The target is an IrrE N-terminal-like domain-containing protein: MGNIKGIVTKLIQTYKTNNPFEIAQAKNIYLRFQDLVNTYGYYSTYKRIQMIHINNRLDEHMQRFVCAHELGHAILHPRSNTPFLRNKTLFSIDKIEVEANTFAVELLLPDELINDFRDTSITLQDLASINGIPREFAKLKFF

The starting binder is an antibody Fv: VH: EVTLKESGPALVKPTQTLTLTCTFSGFSSSKRSINVGWIRQPPGKALEWLANIPVSDLKLYNPSLKNRLTISKDTSKNQVVLTMTNMDPVDTATYYCARVDDNYFVVWGQGTMVTVSS VL: DIQMTQSPSSLSASVGDRVTITCLASEDIINNLAWYQQKPGKAPKLLIYAASNLQSGVPSRFSGSGSGTDYTLTISSLQPEDFATYYCQQALRLPLTFGGGTKVEIK

In silico complex, binder last:
């Protein structure tokens, strides 16, 4: 599957939301909010139970982005256990981390949202920031 | 060191709506997300989980009570509010709010007794 | 829903006794288990989280053990302040559920 946007579009259509917390719950992926010190979050499995762990120290925007990223692992890389470390994961060149970040961007910035602002002075980077996505990740949006 | 305190009516008539407020204090650097849950305990009985609010967009309810519960938070006032509709005498209990970490209730309020009777 | 069954429902013990309380989950909860102590008229207090981790400020005579579906709270030498009701709670998945409690009384 080389089309992450296509996968995300189907998820949004199926669950009628782009909220990663709601999609995780609908797919029976358990959400855990815990003190993870320096780790932003991680995806884990145990005996076919899927879990997304989110650092409760993060603000609401970063929690949403981390949830979308780990949901990307749950769907694209179900056997991955790579933790979300702050700058290491944000600037990672590893294929599975880039794909998880791309999944998060496509989920949190669906084309319909962007099209609502097409004729305004609002940039893609501004929309990313408003939706809790680091500005440098706007480039992962595929058109 | 977080402290929590429940407030609300001690007596509610059947069919009325109960509104409980959890006020918390003792956080120093106050931009942290506050994860709060509600638990009740009927007299002489076991504890029952009601709801958690871990982030402003996410509200988690006990499915057996989902139609009757609404949880919200006001970070400017350090408060979480629980509303429970259509109260019945079987809902008579002590209601607790608690700070939640990884689904564990790590700090509890003192509790508030709510009696539902005519 | 995951049902939590505690045993015994009550017990009588003397100061200095070793006390063991058990909690059975209806399915594997992967060490996602808490123990709480509740004294009459007071809120519960967390003792143990993640099956075996002692909460800060809790005396070392309390310990938790077990795995899978079977979990145990042990008080190695019962003290006068330990007469209370104890509850287990699974933290794996929603709804969060509690055991029925074990009342520890003075003999």
């Amino acid at each position: 599957m080389g089309n992450i946007k296509g996968i995300v579009t189907k998820l949004i259509q199926t669950y009628k939301t782009n909220n990663p917390f709601e999609i995780a719950q609908a797919k029976n992926i358990y959400l855990r909010f815990q003190d993870l010190v320096n780790t932003y979050g991680y995806y884990s499995t145990y005996k076919r139970i899927q879990m997304i762990h989110i650092n409760n120290r993060l603000d609401e925007h970063m929690q949403r982005f981390v949830c979308a990223h780990e949901l990307g692992h749950a769907i694209l890389h179900p056997r991955s256990n790579t933790p979300f470390l702050r700058n290491k994961t944000l600037f990672s060149i590893d294929k599975i981390e880039v794909e998880a970040n791309t999944f998060a961007v496509e989920l949190l910035l669906p084309d319909e949202l962007i099209n609502d602002f097409r004729d305004t002075s609002i940039t893609l980077q501004d929309l990313a920031s408003i939706n809790g996505i680091p500005r440098e990740f706007a480039k992962l949006k595929f058109f | 060191e977080v402290t929590l305190k429940e407030s609300g009516p001690a007596l509610v008539k059947p069919t009325q709506t109960l509104t409980l407020t959890c006020t918390f204090s003792g956080f120093s650097s106050s931009k942290r997300s506050i994860n709060v849950g509600w638990i009740r305990q009927p007299p002489g009985k076991a504890l029952e989980w009601l709801a958690n609010i871990p982030v402003s967009d996410l509200k988690l309810y006990n499915p057996s009570l989902k139609n009757r519960l609404t949880i919200s938070k006001d970070t400017s006032k350090n408060q979480v509010v629980l509303t429970m509709t259509n109260m019945d005498p079987v809902d008579t209990a002590t209601y607790y709010c608690a700070r939640v970490d990884d689904n564990y209730f790590v700090v509890w309020g003192q509790g508030t007794m709510v009696t539902v009777s005519s | 829903d995951i049902q939590m069954t505690q045993s015994p429902s009550s017990l009588s013990a003397s100061v200095g006794d070793r006390v063991t309380i058990t909690c059975l989950a209806s399915e594997d909860i992967i060490n996602n288990l808490a123990w709480y102590q509740q004294k009459p008229g007071k809120a519960p207090k967390l003792l143990i989280y993640a099956a075996s981790n002692l909460q800060s400020g809790v005396p070392s005579r309390f310990s938790g053990s077990g795995s899978g579906t079977d979990y145990t709270l042990t008080i190695s030498s019962l003290q006068p302040e330990d007469f209370a009701t104890y509850y287990c709670q699974q933290a794996l998945r929603l709804p969060l559920t509690f055991g029925g409690g074990t009342k520890v009384e003075i003999k």

The site spans target helices bearing Phe21 and Glu60, a strand from Tyr30 to Gln34, and loops around Asp35 and Asn56. Binder residues are marked VH or VL and numbered sequentially along each chain. All structures and effects described here are computed predictions, not measurements. Each candidate is compared with the reference, the best design so far.

## Candidate 1

VH Pro54 rests against target Phe33, and VH Val55 against target Phe21 and Gln63. Should VH P54Y+V55N go into the affinity-maturation round?

Result: No; it is predicted to undermine binding severely. No reliable pose emerges. Added bulk or polarity may disturb the fit against these aromatic rings.

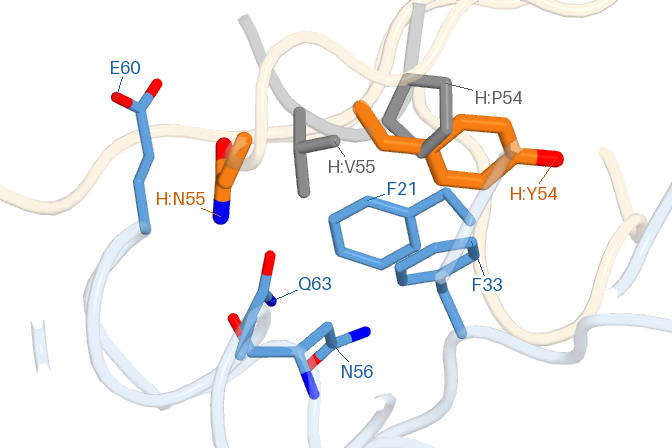
VH P54Y+V55N on the reference pose, with old side chains gray, new ones orange, and target residues including Phe21 and Phe33 blue. In every panel, a dashed line is a polar contact in that particular model; some don't hold up in repeat predictions, and the text doesn't count them.

## Candidate 2

VH Asp101 hydrogen-bonds to target Asn56 and the backbone of target Asp35, while VH Asn103 grazes target Arg32. Is binding lost with VH D101N+N103D?

Result: Yes, predicted binding declines sharply. The binder cannot be placed with confidence, so contacts cannot explain the cost of moving this charge.

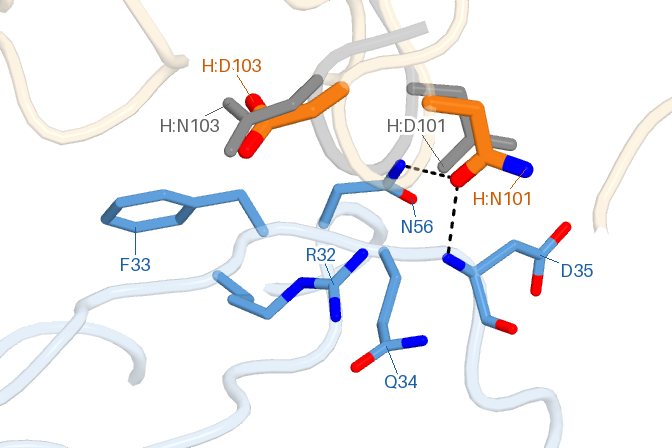
VH D101N+N103D near target Arg32, Asp35 and Asn56.

## Candidate 3

VH Val55 meets target Phe21 and Gln63. Does VH V55T weaken or strengthen the association?

Result: It is predicted to weaken it greatly, leaving no dependable pose. Threonine has nearly valine's shape but replaces a methyl with a hydroxyl, suggesting that this spot needs a nonpolar surface.

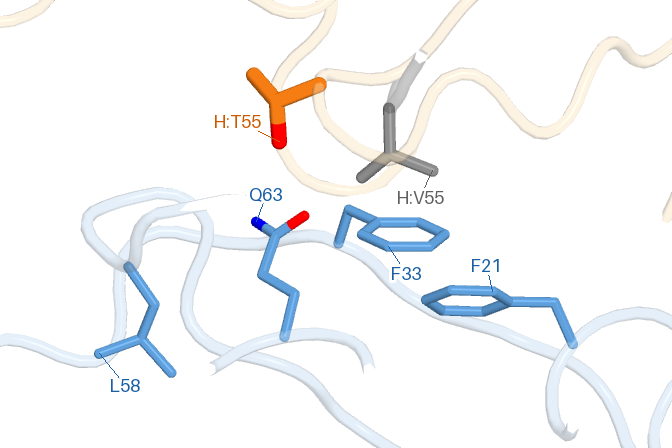
VH V55T on the reference pose, near target Phe21, Phe33 and Gln63.

## Candidate 4

VH Asn35 brushes target Phe33 and Asn56, and VL Ala91 just reaches target Arg32. Should VH N35E + VL A91D go into affinity maturation?

Result: Optional; predicted binding seems unaffected, and the reference stays. The binder adopts a different pose, with VL Asp91 forming a salt bridge to target Lys10 and VH Glu35 finding no stable partner.

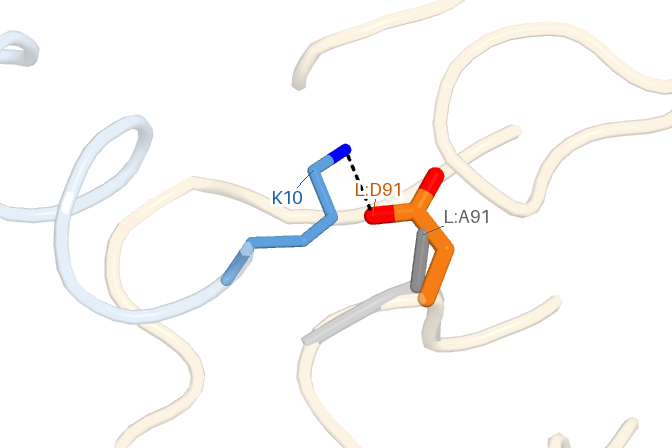
VL A91D near target Lys10, with the old binder laid onto the new pose.

## Candidate 5

VL Arg93 lies against target Tyr30 and hydrogen-bonds to it. Is binding lost with VL R93G?

Result: Yes, computed binding falls steeply, and the pose becomes uncertain. Glycine leaves no side chain to cover the ring and may also loosen CDR-L3.

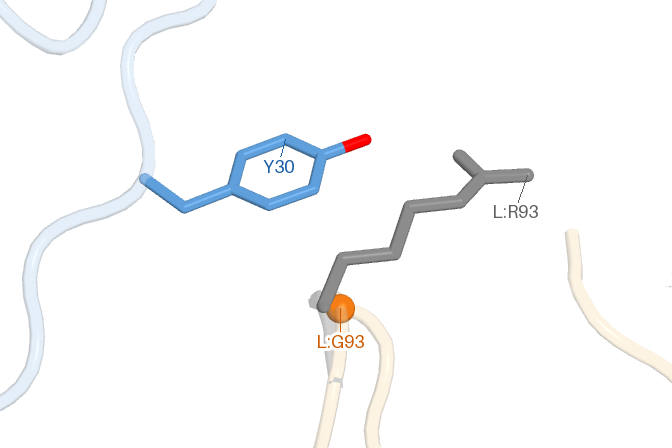
VL R93G on the reference pose, beside target Tyr30.

## Candidate 6

VH Ser56 hydrogen-bonds to target Glu60. Does VH S56P weaken or strengthen the association?

Result: It strengthens the predicted association greatly and becomes the reference. Proline trades the hydrogen bond for packing on target Glu60, and its ring may hold CDR-H2 in a suitable shape. VL Arg93 loses its hydrogen bond to target Tyr30, so that bond appears dispensable.

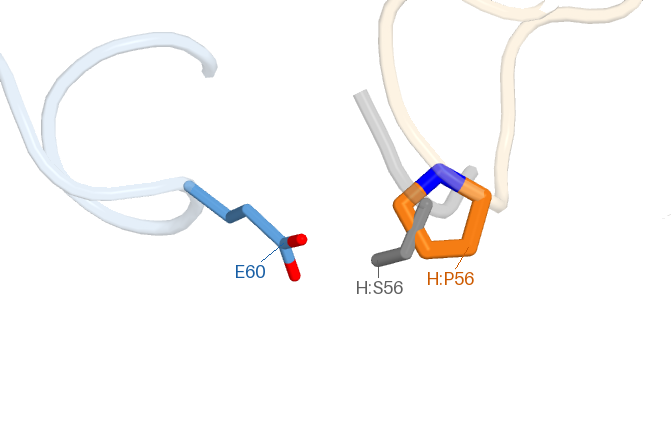
VH S56P beside target Glu60.

## Candidate 7

VH Asp57 forms a salt bridge with target Arg64, touches target Phe21 and hydrogen-bonds through its backbone to target Asn19. Should VH D57N go forward?

Result: No; it is expected to undermine binding. Asparagine keeps the other contacts but loses the salt bridge, so the negative charge probably matters.

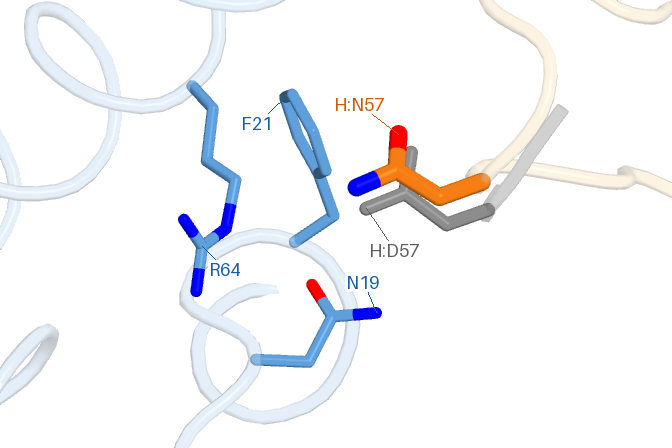
VH D57N among target Asn19, Phe21 and Arg64.

## Candidate 8

VH Leu60 scarcely reaches target Gln25, and VL Ile30 leans on target Tyr46. Is binding lost with VH L60F + VL I30L?

Result: Yes, modelled binding declines sharply. Yet VL Leu30 still meets target Tyr46, and VH Phe60 and VH Leu58 both gain packing on target Gln25 and Leu31. These contacts do not explain the loss.

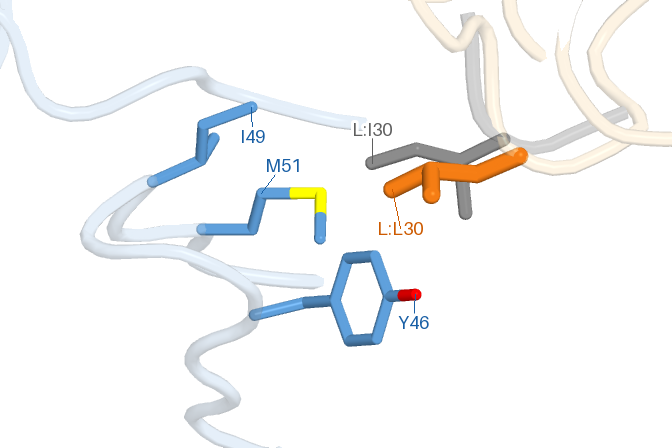
VL I30L near target Tyr46, Ile49 and Met51.

## Candidate 9

VH Leu58 sits against target Phe21 and Phe33, while VH Asp101 hydrogen-bonds to target Asn56. Does VH L58Y+D101L weaken or strengthen the association?

Result: It weakens the computed association greatly. VH Tyr58 adds contact with target Gln25 and Leu31, but VH Leu101 loses the hydrogen bond. A greasy residue in a polar spot, a poorly accommodated tyrosine hydroxyl, or both could be responsible.

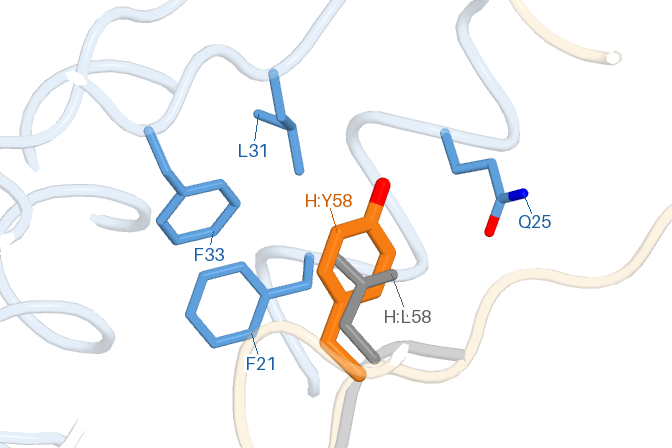
VH L58Y with target Phe21, Gln25, Leu31 and Phe33.

## Candidate 10

VH Val55 and VH Asp57 both touch target Phe21, and the aspartate also engages target Asn19 and Arg64. Should VH V55W+D57H go into affinity maturation?

Result: No; predicted binding suffers badly, with no trustworthy pose. Tryptophan may be too large here, and histidine removes the charge that paired with target Arg64.

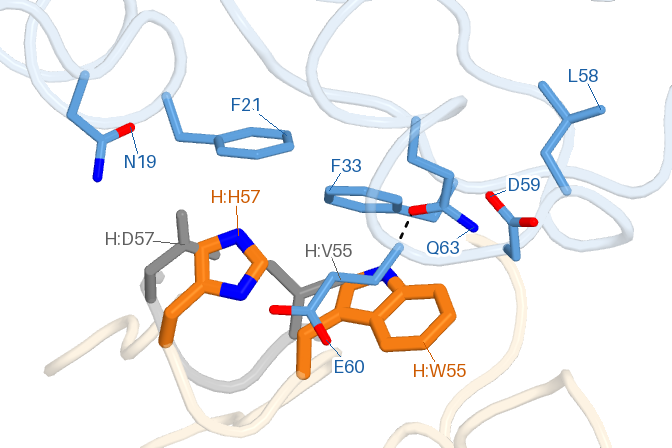
VH V55W+D57H near target Asn19, Phe21, Phe33 and Gln63.

## Candidate 11

VH Leu58 contacts target Phe21 and Phe33, and VH Asp101 bonds to target Asn56. Is binding lost with VH L58F+D101N?

Result: No, a gain is predicted, and both changes enter the reference. VH Phe58 also reaches target Gln25 and Leu31, plausibly filling this largely hydrophobic patch better. VH Asn101 hydrogen-bonds to the backbone of target Asp35, whose side chain gains a salt bridge with VH Arg99. Either change could contribute.

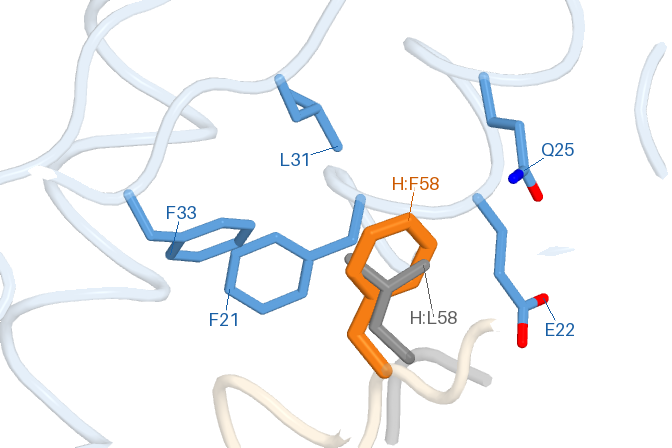
VH L58F with target Phe21, Gln25, Leu31 and Phe33.

## Candidate 12

VH Asn35 only skims target Phe33 and Asn56. Does VH N35Y weaken or strengthen the association?

Result: It is predicted to do neither, so the reference stands. Tyrosine settles against target Phe33, apparently for little net benefit.

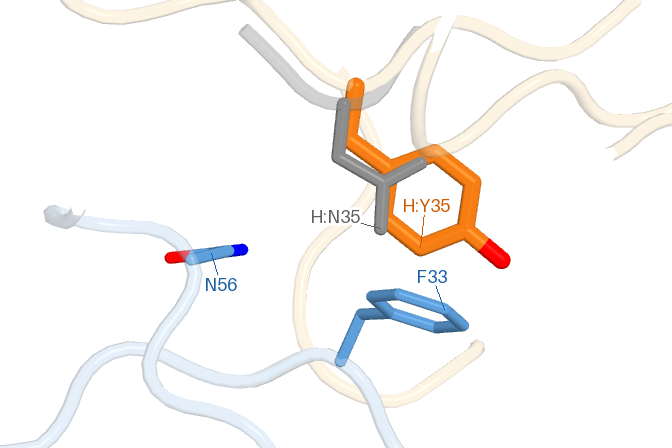
VH N35Y near target Phe33 and Asn56.

## Candidate 13

VH Arg32 lies against target Arg57, bringing positive charges together. Should VH R32Y go forward?

Result: Optional; computed binding seems unaffected, and the change is not kept. VH Asp102 gains a hydrogen bond to target Gln34, but the tyrosine makes no lasting contact. Lost packing may offset the relief from repulsion.

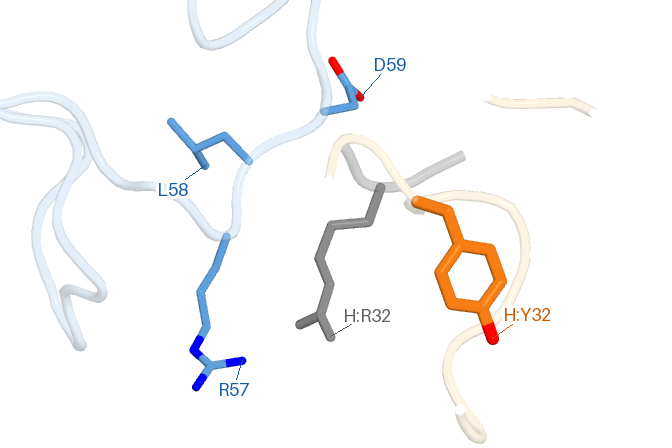
VH R32Y near target Arg57, Leu58 and Asp59.

## Candidate 14

VH Asn101 engages target Asp35, and VL Ile30 touches target Tyr46. Is binding lost with VH N101D + VL I30L?

Result: No, predicted binding is preserved, and the reference stays. VH Asp101 bonds to target Asn56, the VH Arg99 salt bridge disappears, and VL Leu30 keeps the tyrosine contact. This tolerance hints, without proof, that VH L58F drove the gain in candidate 11 and VH L60F the loss in candidate 8.

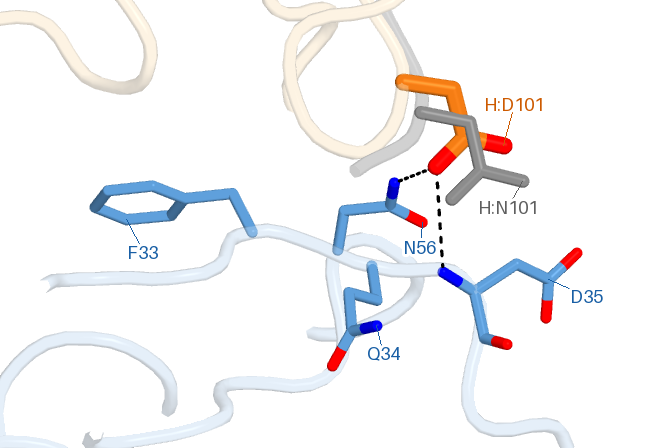
VH N101D near target Asp35 and Asn56.

## Candidate 15

VH Val100 makes only glancing contact with target Asn56. Does VH V100F weaken or strengthen the association?

Result: It does neither in the prediction and is not kept. The ring finds no consistent partner, so it probably lies outside the interface. Target Asp35 loses its salt bridge with VH Arg99 and its packing with VH Asn101, at no evident cost.

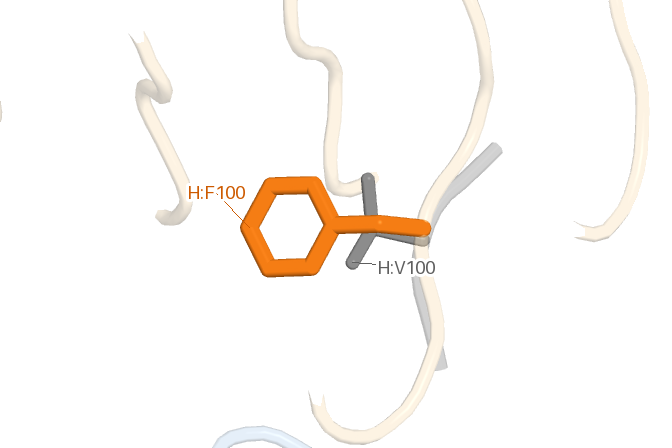
VH V100F, with no target residue close enough to draw.

## Candidate 16

VH Arg32 presses on the like-charged target Arg57, and VH Ser33 touches target Glu60. Should VH R32W+S33V go into affinity maturation?

Result: Yes; it is predicted to boost binding and becomes the reference. VH Trp32 lies against target Arg57 and hydrogen-bonds to the backbone of target Asn56, while VH Val33 contacts target Asp59 and Glu60. VH Asn35 and VH Asp102 gain hydrogen bonds to target Asn56 and Gln34, respectively. Tryptophan may offer packing without repulsion, although VH Arg99 now approaches target Arg57 and neither change is tested alone.

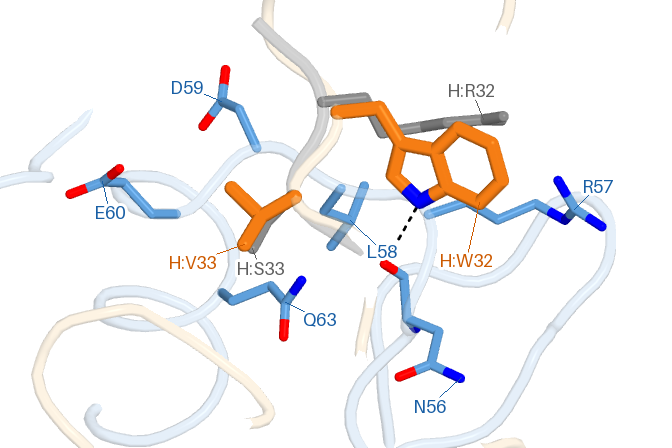
VH R32W+S33V near target Asn56, Arg57, Asp59 and Glu60.

## What the predictions favor

The best design carries VH R32W+S33V+S56P+L58F+D101N and is predicted to bind far better than the start: VH: EVTLKESGPALVKPTQTLTLTCTFSGFSSSKWVINVGWIRQPPGKALEWLANIPVPDFKLYNPSLKNRLTISKDTSKNQVVLTMTNMDPVDTATYYCARVNDNYFVVWGQGTMVTVSS VL: DIQMTQSPSSLSASVGDRVTITCLASEDIINNLAWYQQKPGKAPKLLIYAASNLQSGVPSRFSGSGSGTDYTLTISSLQPEDFATYYCQQALRLPLTFGGGTKVEIK

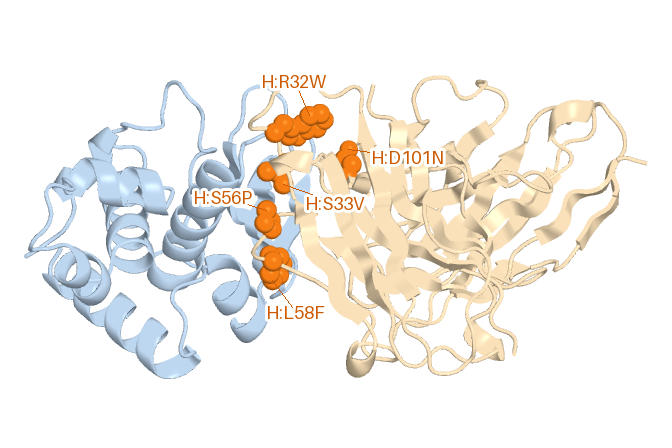
The final complex, with the target pale blue, the binder pale orange and changed side chains as orange spheres.

The predictions favor a largely nonpolar CDR-H2: valine at VH 55, proline at VH 56 against target Glu60, and phenylalanine at VH 58 over target Phe21 and Phe33. Between them, VH 57 is best left acidic to pair with target Arg64. In CDR-H1, tryptophan and valine together at VH 32 and 33 suit the target's stretch from Asn56 to Glu60.

VH 101 appears to accept either asparagine or aspartate as a hydrogen-bonding group. VH Asp102, never varied, grips the target strand from Arg32 to Gln34, and VL Arg93 supplies packing on target Tyr30.

The predictions argue against polarity at VH 55, neutralizing VH 57 and glycine at VL 93. Bulky aromatics at VH 54, 55 and 60 and leucine at VH 101 are also suspect, though each appears only alongside another change. Extra contacts alone do not ensure better predicted binding.